# A helical minibinder on a carboxymuconolactone decarboxylase family protein

The surface covered by the binder joined two regions of its target, a carboxymuconolactone decarboxylase family protein from a Chloroflexota bacterium. One was a helical stretch mixing basic and nonpolar side chains, and the other was a cluster of glutamates where a loop entered a helix. All structures and outcomes here were computed, and none was measured.

Target: MPGEDRVEQGVRVTHRLWGRTRGEKAQKALETLNPRFREFVNQGFSLYTGSALDPKTRSLCTLAALIVLGHEEEVKLHVYGALNNGATQEEIEELLMQMSVYGGVPVAINAWAVARRVFAKYQRPDDLP

Starting binder: DDLFSDGFDFYDYQVVKEVIREMLEENGDEETEERVMELIKRAAPYLTPEEVAELYSIVIFYD

Backbone model:
Amino acid sequence: MPGEDRVEQGVRVTHRLWGRTRGEKAQKALETLNPRFREFVNQGFSLYTGSALDPKTRSLCTLAALIVLGHEEEVKLHVYGALNNGATQEEIEELLMQMSVYGGVPVAINAWAVARRVFAKYQRPDDLP
Amino acid sequence: DDLFSDGFDFYDYQVVKEVIREMLEENGDEETEERVMELIKRAAPYLTPEEVAELYSIVIFYD
């Protein structure tokens, strides 16, 4: 059924976003909270496999929303994911500037500080699928 | 840490967040990660959904 296929697709997306090790930590965290919620969230991640937007573009869209919403730890995780999907630091910084127009300067500055910490330590993971 | 040895009287988001970071910095191993995940689950009824998601994001990527 599409739901089961989509759950497996979502799991693979988390591996592509963060590497197999961190992707499995995300799966374990969701399972610990609630197994049905884990399934729901993975169905949401499966949208990254659609052909209209490539994974890099989808990561930048996700990141834009998280920046404006001010979810700093999720910004950290999705900056890392965007880099793994091929976004550059320059592209992410331009996104931060763009989102200051819509989310306000203080929220963008906070997100930028988070992003800079990721950039400073970034190494592409060895365990991307 | 010392906060958690005193029980679970402190479900303030910033306090829980700092304790989780300290636990992971002190011992960044799978056993500690599991303990942190269970702590987040126990604290979750006292936190907003956004706070819970933020805490889980720390476990996934704590450096």

Each step mutated the working design, the best binder so far, and was judged against it.

## The second and third helices and the tail

The first step changed glutamate 33 to glutamine and aspartate 63 to histidine, which was predicted to diminish binding. Glu33 had formed a salt bridge with the target's Lys25, while Asp63 had only grazed the surface. Both lost their negative charge, but the variant could not be placed reliably, and neither mutation could be singled out.

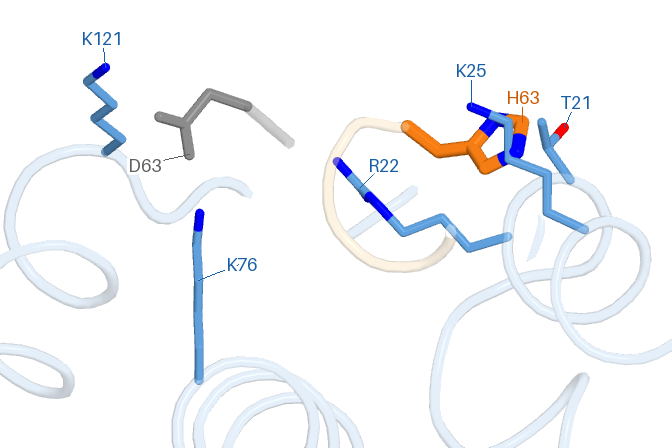
Aspartate 63 to histidine, overlaid on the earlier pose near target Arg22, Lys76 and Lys121, with the old side chain gray, the new one orange and target residues blue. The close-ups each come from a single predicted structure, whose polar contacts are dashed; the description keeps to bonds found in a majority of the models.

Glutamate 34 to methionine with isoleucine 60 to glutamate also diminished predicted binding and left the pose uncertain. Glu34 had paired with the target's Lys28, and Ile60 had rested against its Arg22, Lys25, Ala26 and Leu77. Either losing the salt bridge or partly burying a charge could have been responsible.

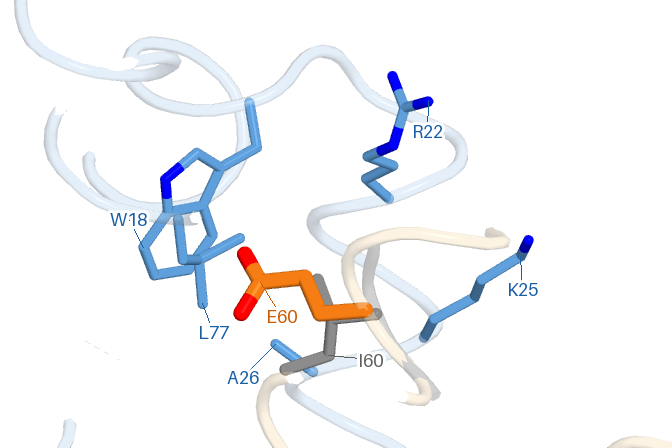
Isoleucine 60 to glutamate, overlaid on the earlier pose beside target Arg22, Ala26 and Leu77.

Isoleucine 58 to arginine was predicted to diminish binding. Ile58 had lain against the target's Glu73. Although arginine offered an opposite charge, no dependable pose emerged, suggesting that fit mattered more than charge here.

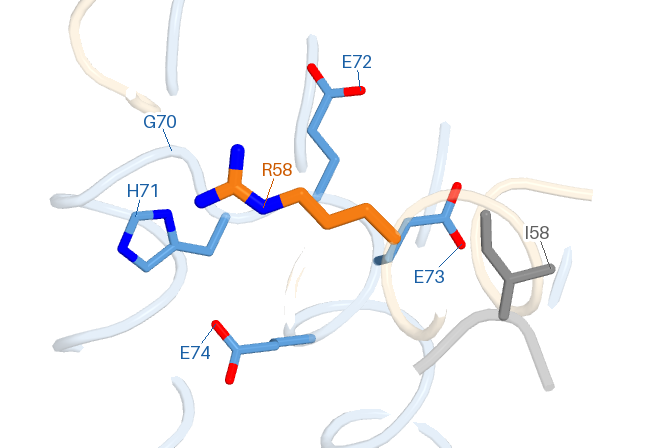
Isoleucine 58 to arginine, overlaid on the earlier pose near target Glu72 and Glu73.

## The face of the third helix

Alanine 53 to glutamine and serine 57 to alanine together boosted predicted binding, and both entered the working design. Gln53 settled against the target's Glu74, which alanine had scarcely reached, and Ala57 kept serine's contact with Glu73. Nearby, binder Val52 gained contact with target Leu33. Alanine favors helices and has no hydroxyl to desolvate, but its contribution was not isolated.

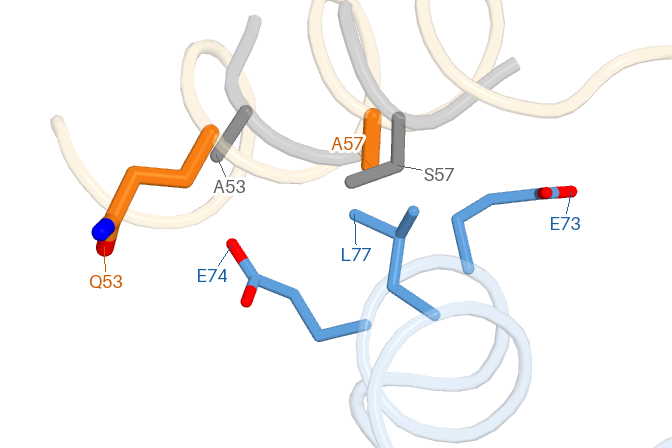
Serine 57 to alanine and alanine 53 to glutamine, with target Glu73, Glu74 and Leu77.

A further predicted boost came from tyrosine 56 to isoleucine, which was kept. Tyrosine had pressed on the target's Leu30, whereas isoleucine only brushed Ala29, Leu30 and Leu33. The lighter contact did not explain the gain, though a smaller hydrophobic residue may have fitted more comfortably.

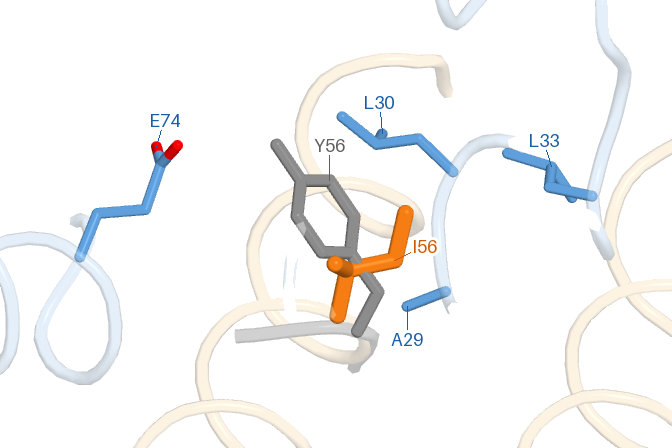
Tyrosine 56 to isoleucine, with target Ala29, Leu30 and Leu33.

Glutamate 54 to alanine with isoleucine 56 to glutamate was predicted to diminish binding sharply, and no reliable pose remained. Glu54 had hydrogen-bonded to the backbone of the target's Glu72, Glu73 and Glu74, which an alanine side chain could not do. The other mutation introduced a charge where isoleucine had faced a nonpolar patch.

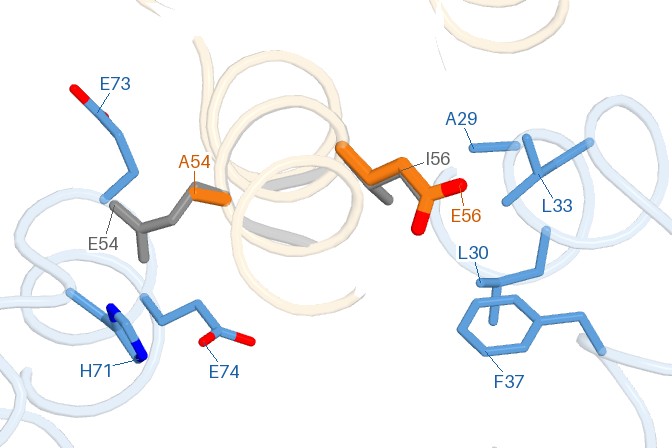
Glutamate 54 to alanine and isoleucine 56 to glutamate, overlaid on the earlier pose near target Leu30, Leu33, His71 and Glu73.

With glutamate 50 to aspartate and glutamine 53 to lysine, predicted binding was again greatly diminished. Glu50 had leaned on the target's His71, and Gln53 by then barely met its Phe37 and Glu74. Shorter reach or added positive charge might have mattered, but the pose was too uncertain to tell.

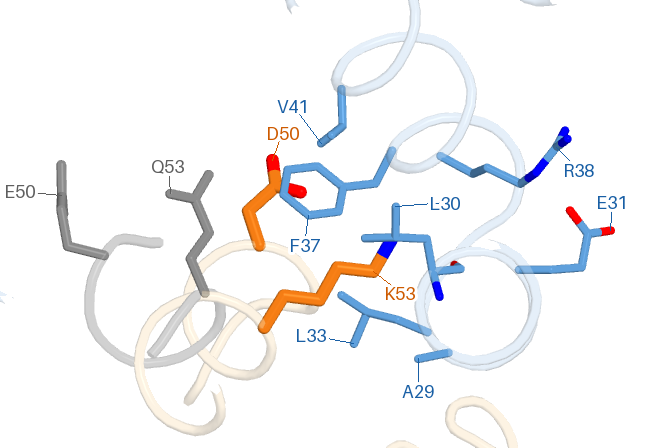
Glutamate 50 to aspartate and glutamine 53 to lysine, overlaid on the earlier pose with target Leu30, Leu33 and Phe37.

## The tail and the glutamate cluster

Aspartate 63 to methionine was predicted to diminish binding. In the working design, this terminal aspartate formed a salt bridge with the target's Arg22. Methionine lay instead against Arg117, Val118 and Lys121, and binder Phe61 lost its backbone hydrogen bond to target Lys76. The new packing apparently did not repay those losses.

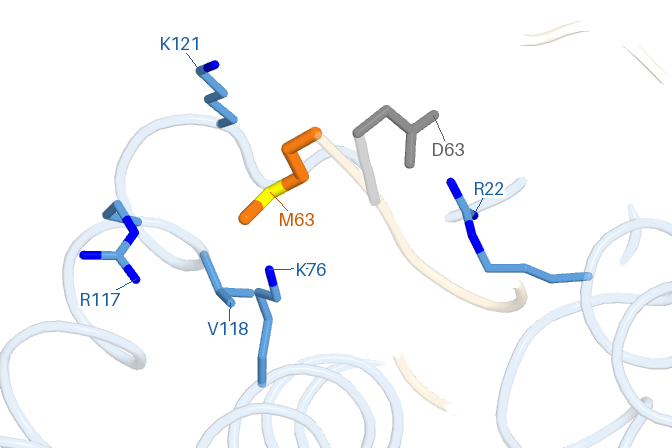
Aspartate 63 to methionine, with target Arg22, Arg117, Val118 and Lys121.

Glutamate 54 to lysine diminished predicted binding too. Lysine replaced an apparent repulsion from the target's Glu74 with salt bridges to Glu73 and Glu74 and a hydrogen bond to His71, but it gave up the backbone hydrogen bonds. A helix's first turn exposes NH groups, and accepting bonds from them was probably worth more than complementary charge.

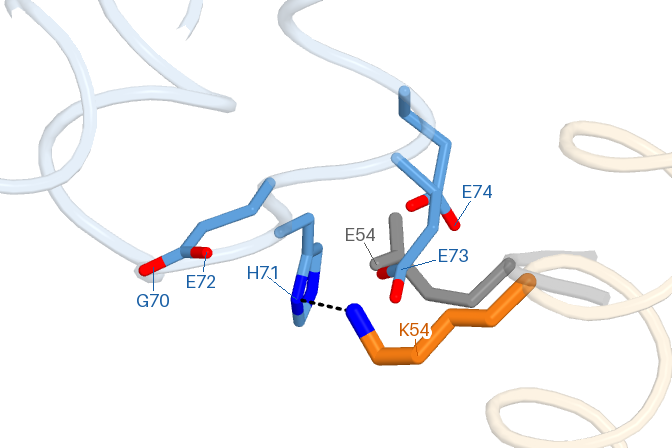
Glutamate 54 to lysine, with target His71, Glu73 and Glu74.

Isoleucine 58 to valine was predicted to diminish binding greatly. Removing just one carbon from the side chain that touched the target's Glu73 left no trustworthy pose. As arginine had also fared poorly, isoleucine's particular shape seemed important, although its modest contact did not explain so large an effect.

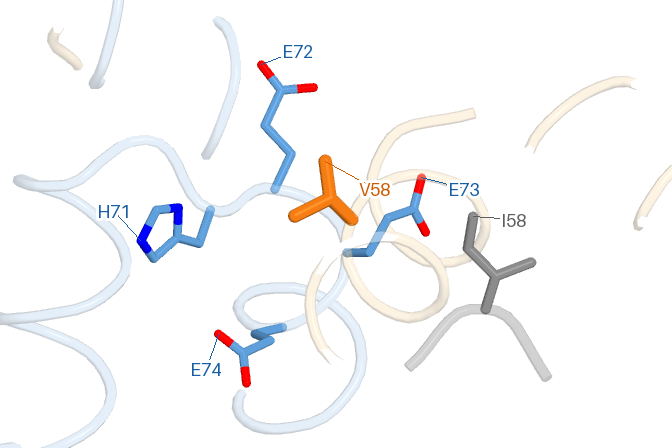
Isoleucine 58 to valine, overlaid on the earlier pose near target Glu73.

Predicted binding was also steeply diminished by glutamate 54 to serine, and the binder's placement became uncertain. Serine can form hydrogen bonds, but it was probably too short to reach the target backbone at Glu72 to Glu74 as glutamate had.

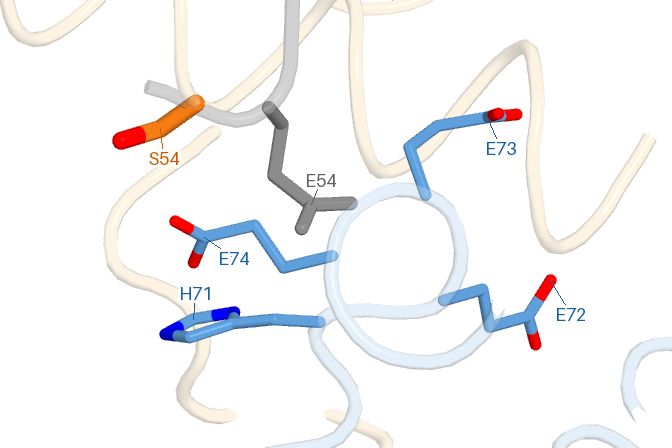
Glutamate 54 to serine, overlaid on the earlier pose with target His71 through Glu74.

## The second helix against the basic stretch

Methionine 37 to phenylalanine with glutamine 53 to glycine was predicted to boost binding, and both were carried forward. The ring kept methionine's contacts with the target's Ala29 and Thr32 and added Lys28, while position 53 remained marginal. Binder Glu38 and Lys41 also gained contact with target Thr32. Broader packing may have helped, but the mutations were not tested separately.

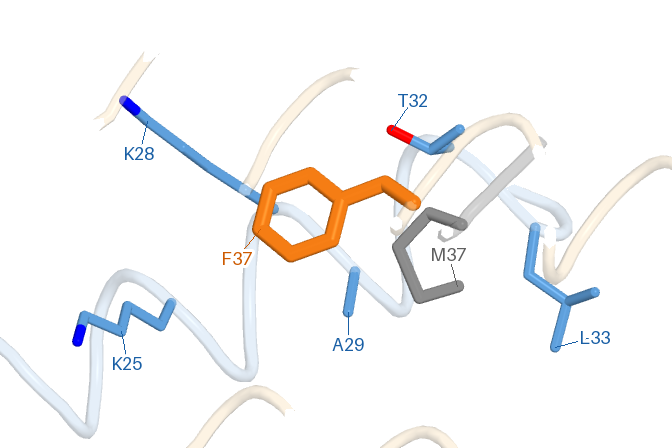
Methionine 37 to phenylalanine, with target Lys28, Ala29 and Thr32.

Phenylalanine 37 to arginine boosted predicted binding further and joined the working design. Arginine covered the same target residues, Lys28, Ala29 and Thr32, so the contacts did not account for the gain. Its long stem may have supplied the packing while its charged tip stayed in water.

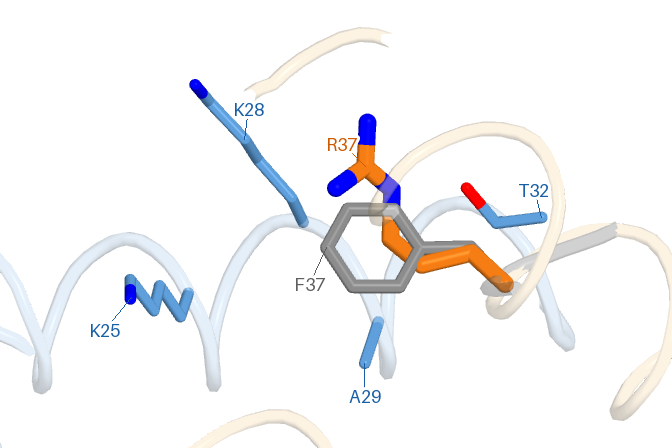
Phenylalanine 37 to arginine, with target Lys28, Ala29 and Thr32.

Glutamate 33 to aspartate was predicted to diminish binding. The charge was unchanged, yet both the packing and the salt bridge with the target's Lys25 disappeared, pointing to a need for glutamate's reach. Binder Phe61 also lost its contact with target Arg22 and its backbone bond to Lys76.

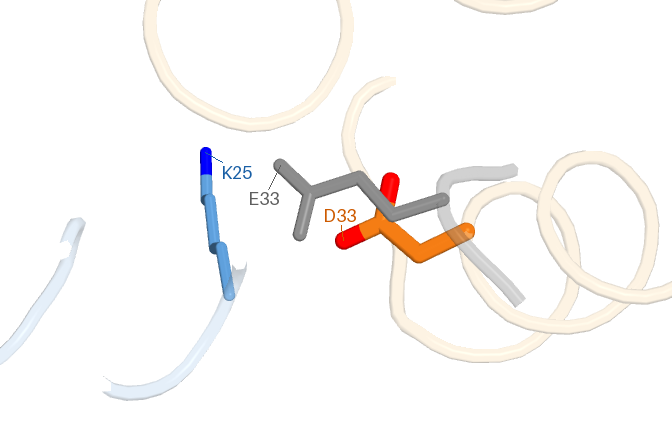
Glutamate 33 to aspartate, with target Lys25.

## Across the two sides of the site

Glutamate 54 to glutamine left predicted binding about the same and was not adopted. The amide kept hydrogen bonds to the backbone of the target's Glu72 and Glu73 and bonded to Glu74, though binder Lys17 lost its salt bridge with Glu73. Alongside lysine and serine, this suggested that a hydrogen-bond acceptor of the right length mattered more than charge.

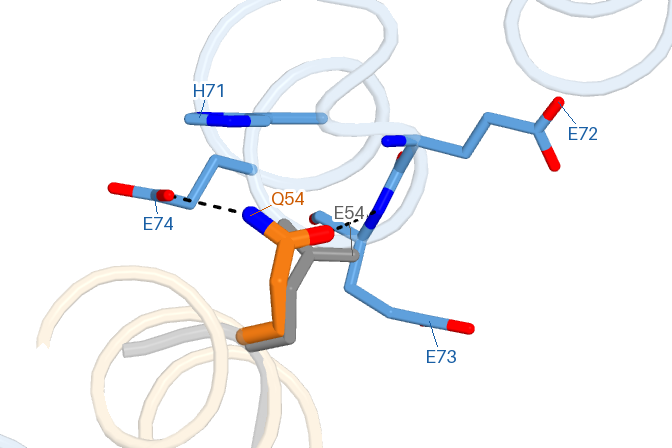
Glutamate 54 to glutamine, with target His71 through Glu74.

Phenylalanine 61 to glutamate diminished predicted binding. The ring had nestled among the target's Arg22, Lys76, Leu77, Tyr80 and Val118. Glutamate formed a salt bridge with Lys76, but it abandoned the hydrophobic contacts and approached the like-charged Glu73, evidently a poor exchange.

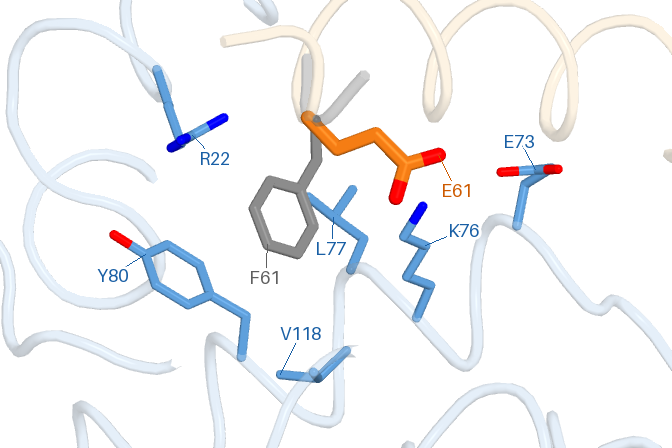
Phenylalanine 61 to glutamate, with target Glu73, Lys76, Leu77, Tyr80 and Val118.

Arginine 37 to histidine with valine 59 to isoleucine was predicted to diminish binding markedly. Histidine no longer reached the target's Thr32, while isoleucine, like valine, only skimmed Lys25 and Ala29. Salt bridges from binder Lys17 to target Glu73 and from binder Glu30 to target Lys28 also vanished. Either mutation could have caused the disruption.

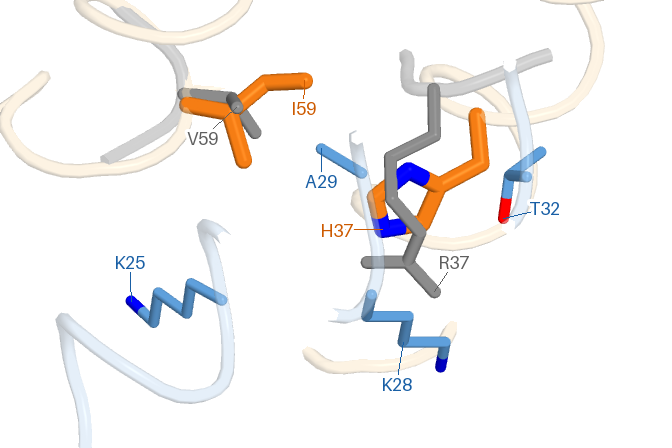
Arginine 37 to histidine and valine 59 to isoleucine, with target Lys25, Lys28, Ala29 and Thr32.

Alanine 57 to lysine greatly diminished predicted binding. Lysine retained alanine's contacts with the target's Glu73 and Glu74, added Leu77 and formed a salt bridge with Glu74, but binder Lys17 lost its hold on Glu73. A long, charged side chain probably crowded a spot suited to a small one.

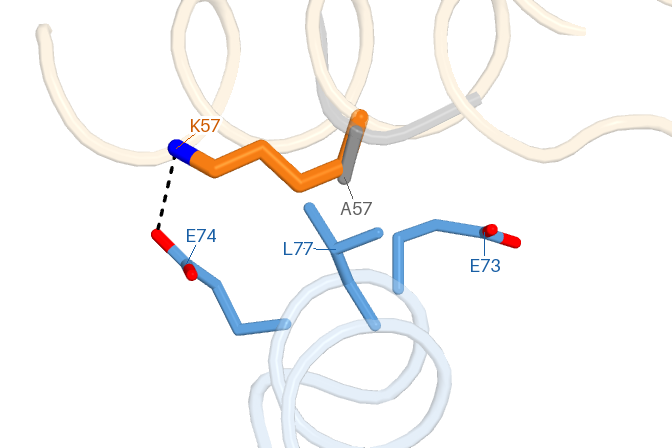
Alanine 57 to lysine, with target Glu73, Glu74 and Leu77.

## The assembled interface

The best design carried Arg37, Gly53, Ile56 and Ala57. It had a confidently modelled interface and was predicted to bind far better than the starting binder.

Final binder: DDLFSDGFDFYDYQVVKEVIREMLEENGDEETEERVRELIKRAAPYLTPEEVGELIAIVIFYD

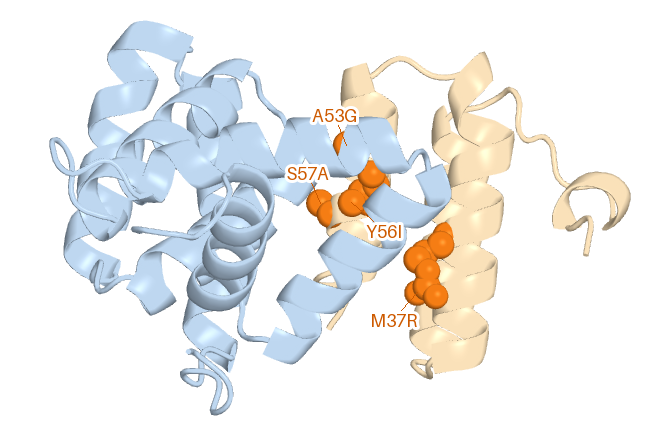
The final complex, with the target pale blue, the binder pale orange and side chains that differ from the start as orange spheres.

At the target's glutamate cluster, the predictions favored glutamate or glutamine at binder position 54 to bond with the backbone, isoleucine at 58 and a small residue at 57. Placing lysine or arginine at these positions was unfavorable despite the opposite charge, as was shortening 54 or 58.

Elsewhere, the predictions favored phenylalanine at 61 against the target's Leu77, Tyr80 and Val118, isoleucine over tyrosine at 56, and arginine at 37 along the target's Lys28, Ala29 and Thr32. Ile60 also packed well, though it was never changed alone. Among the acids, Glu33 was preferred for reaching the target's Lys25 and Asp63 for pairing with its Arg22. The changes to avoid were those that broke these pairs or traded hydrophobic packing for a charge.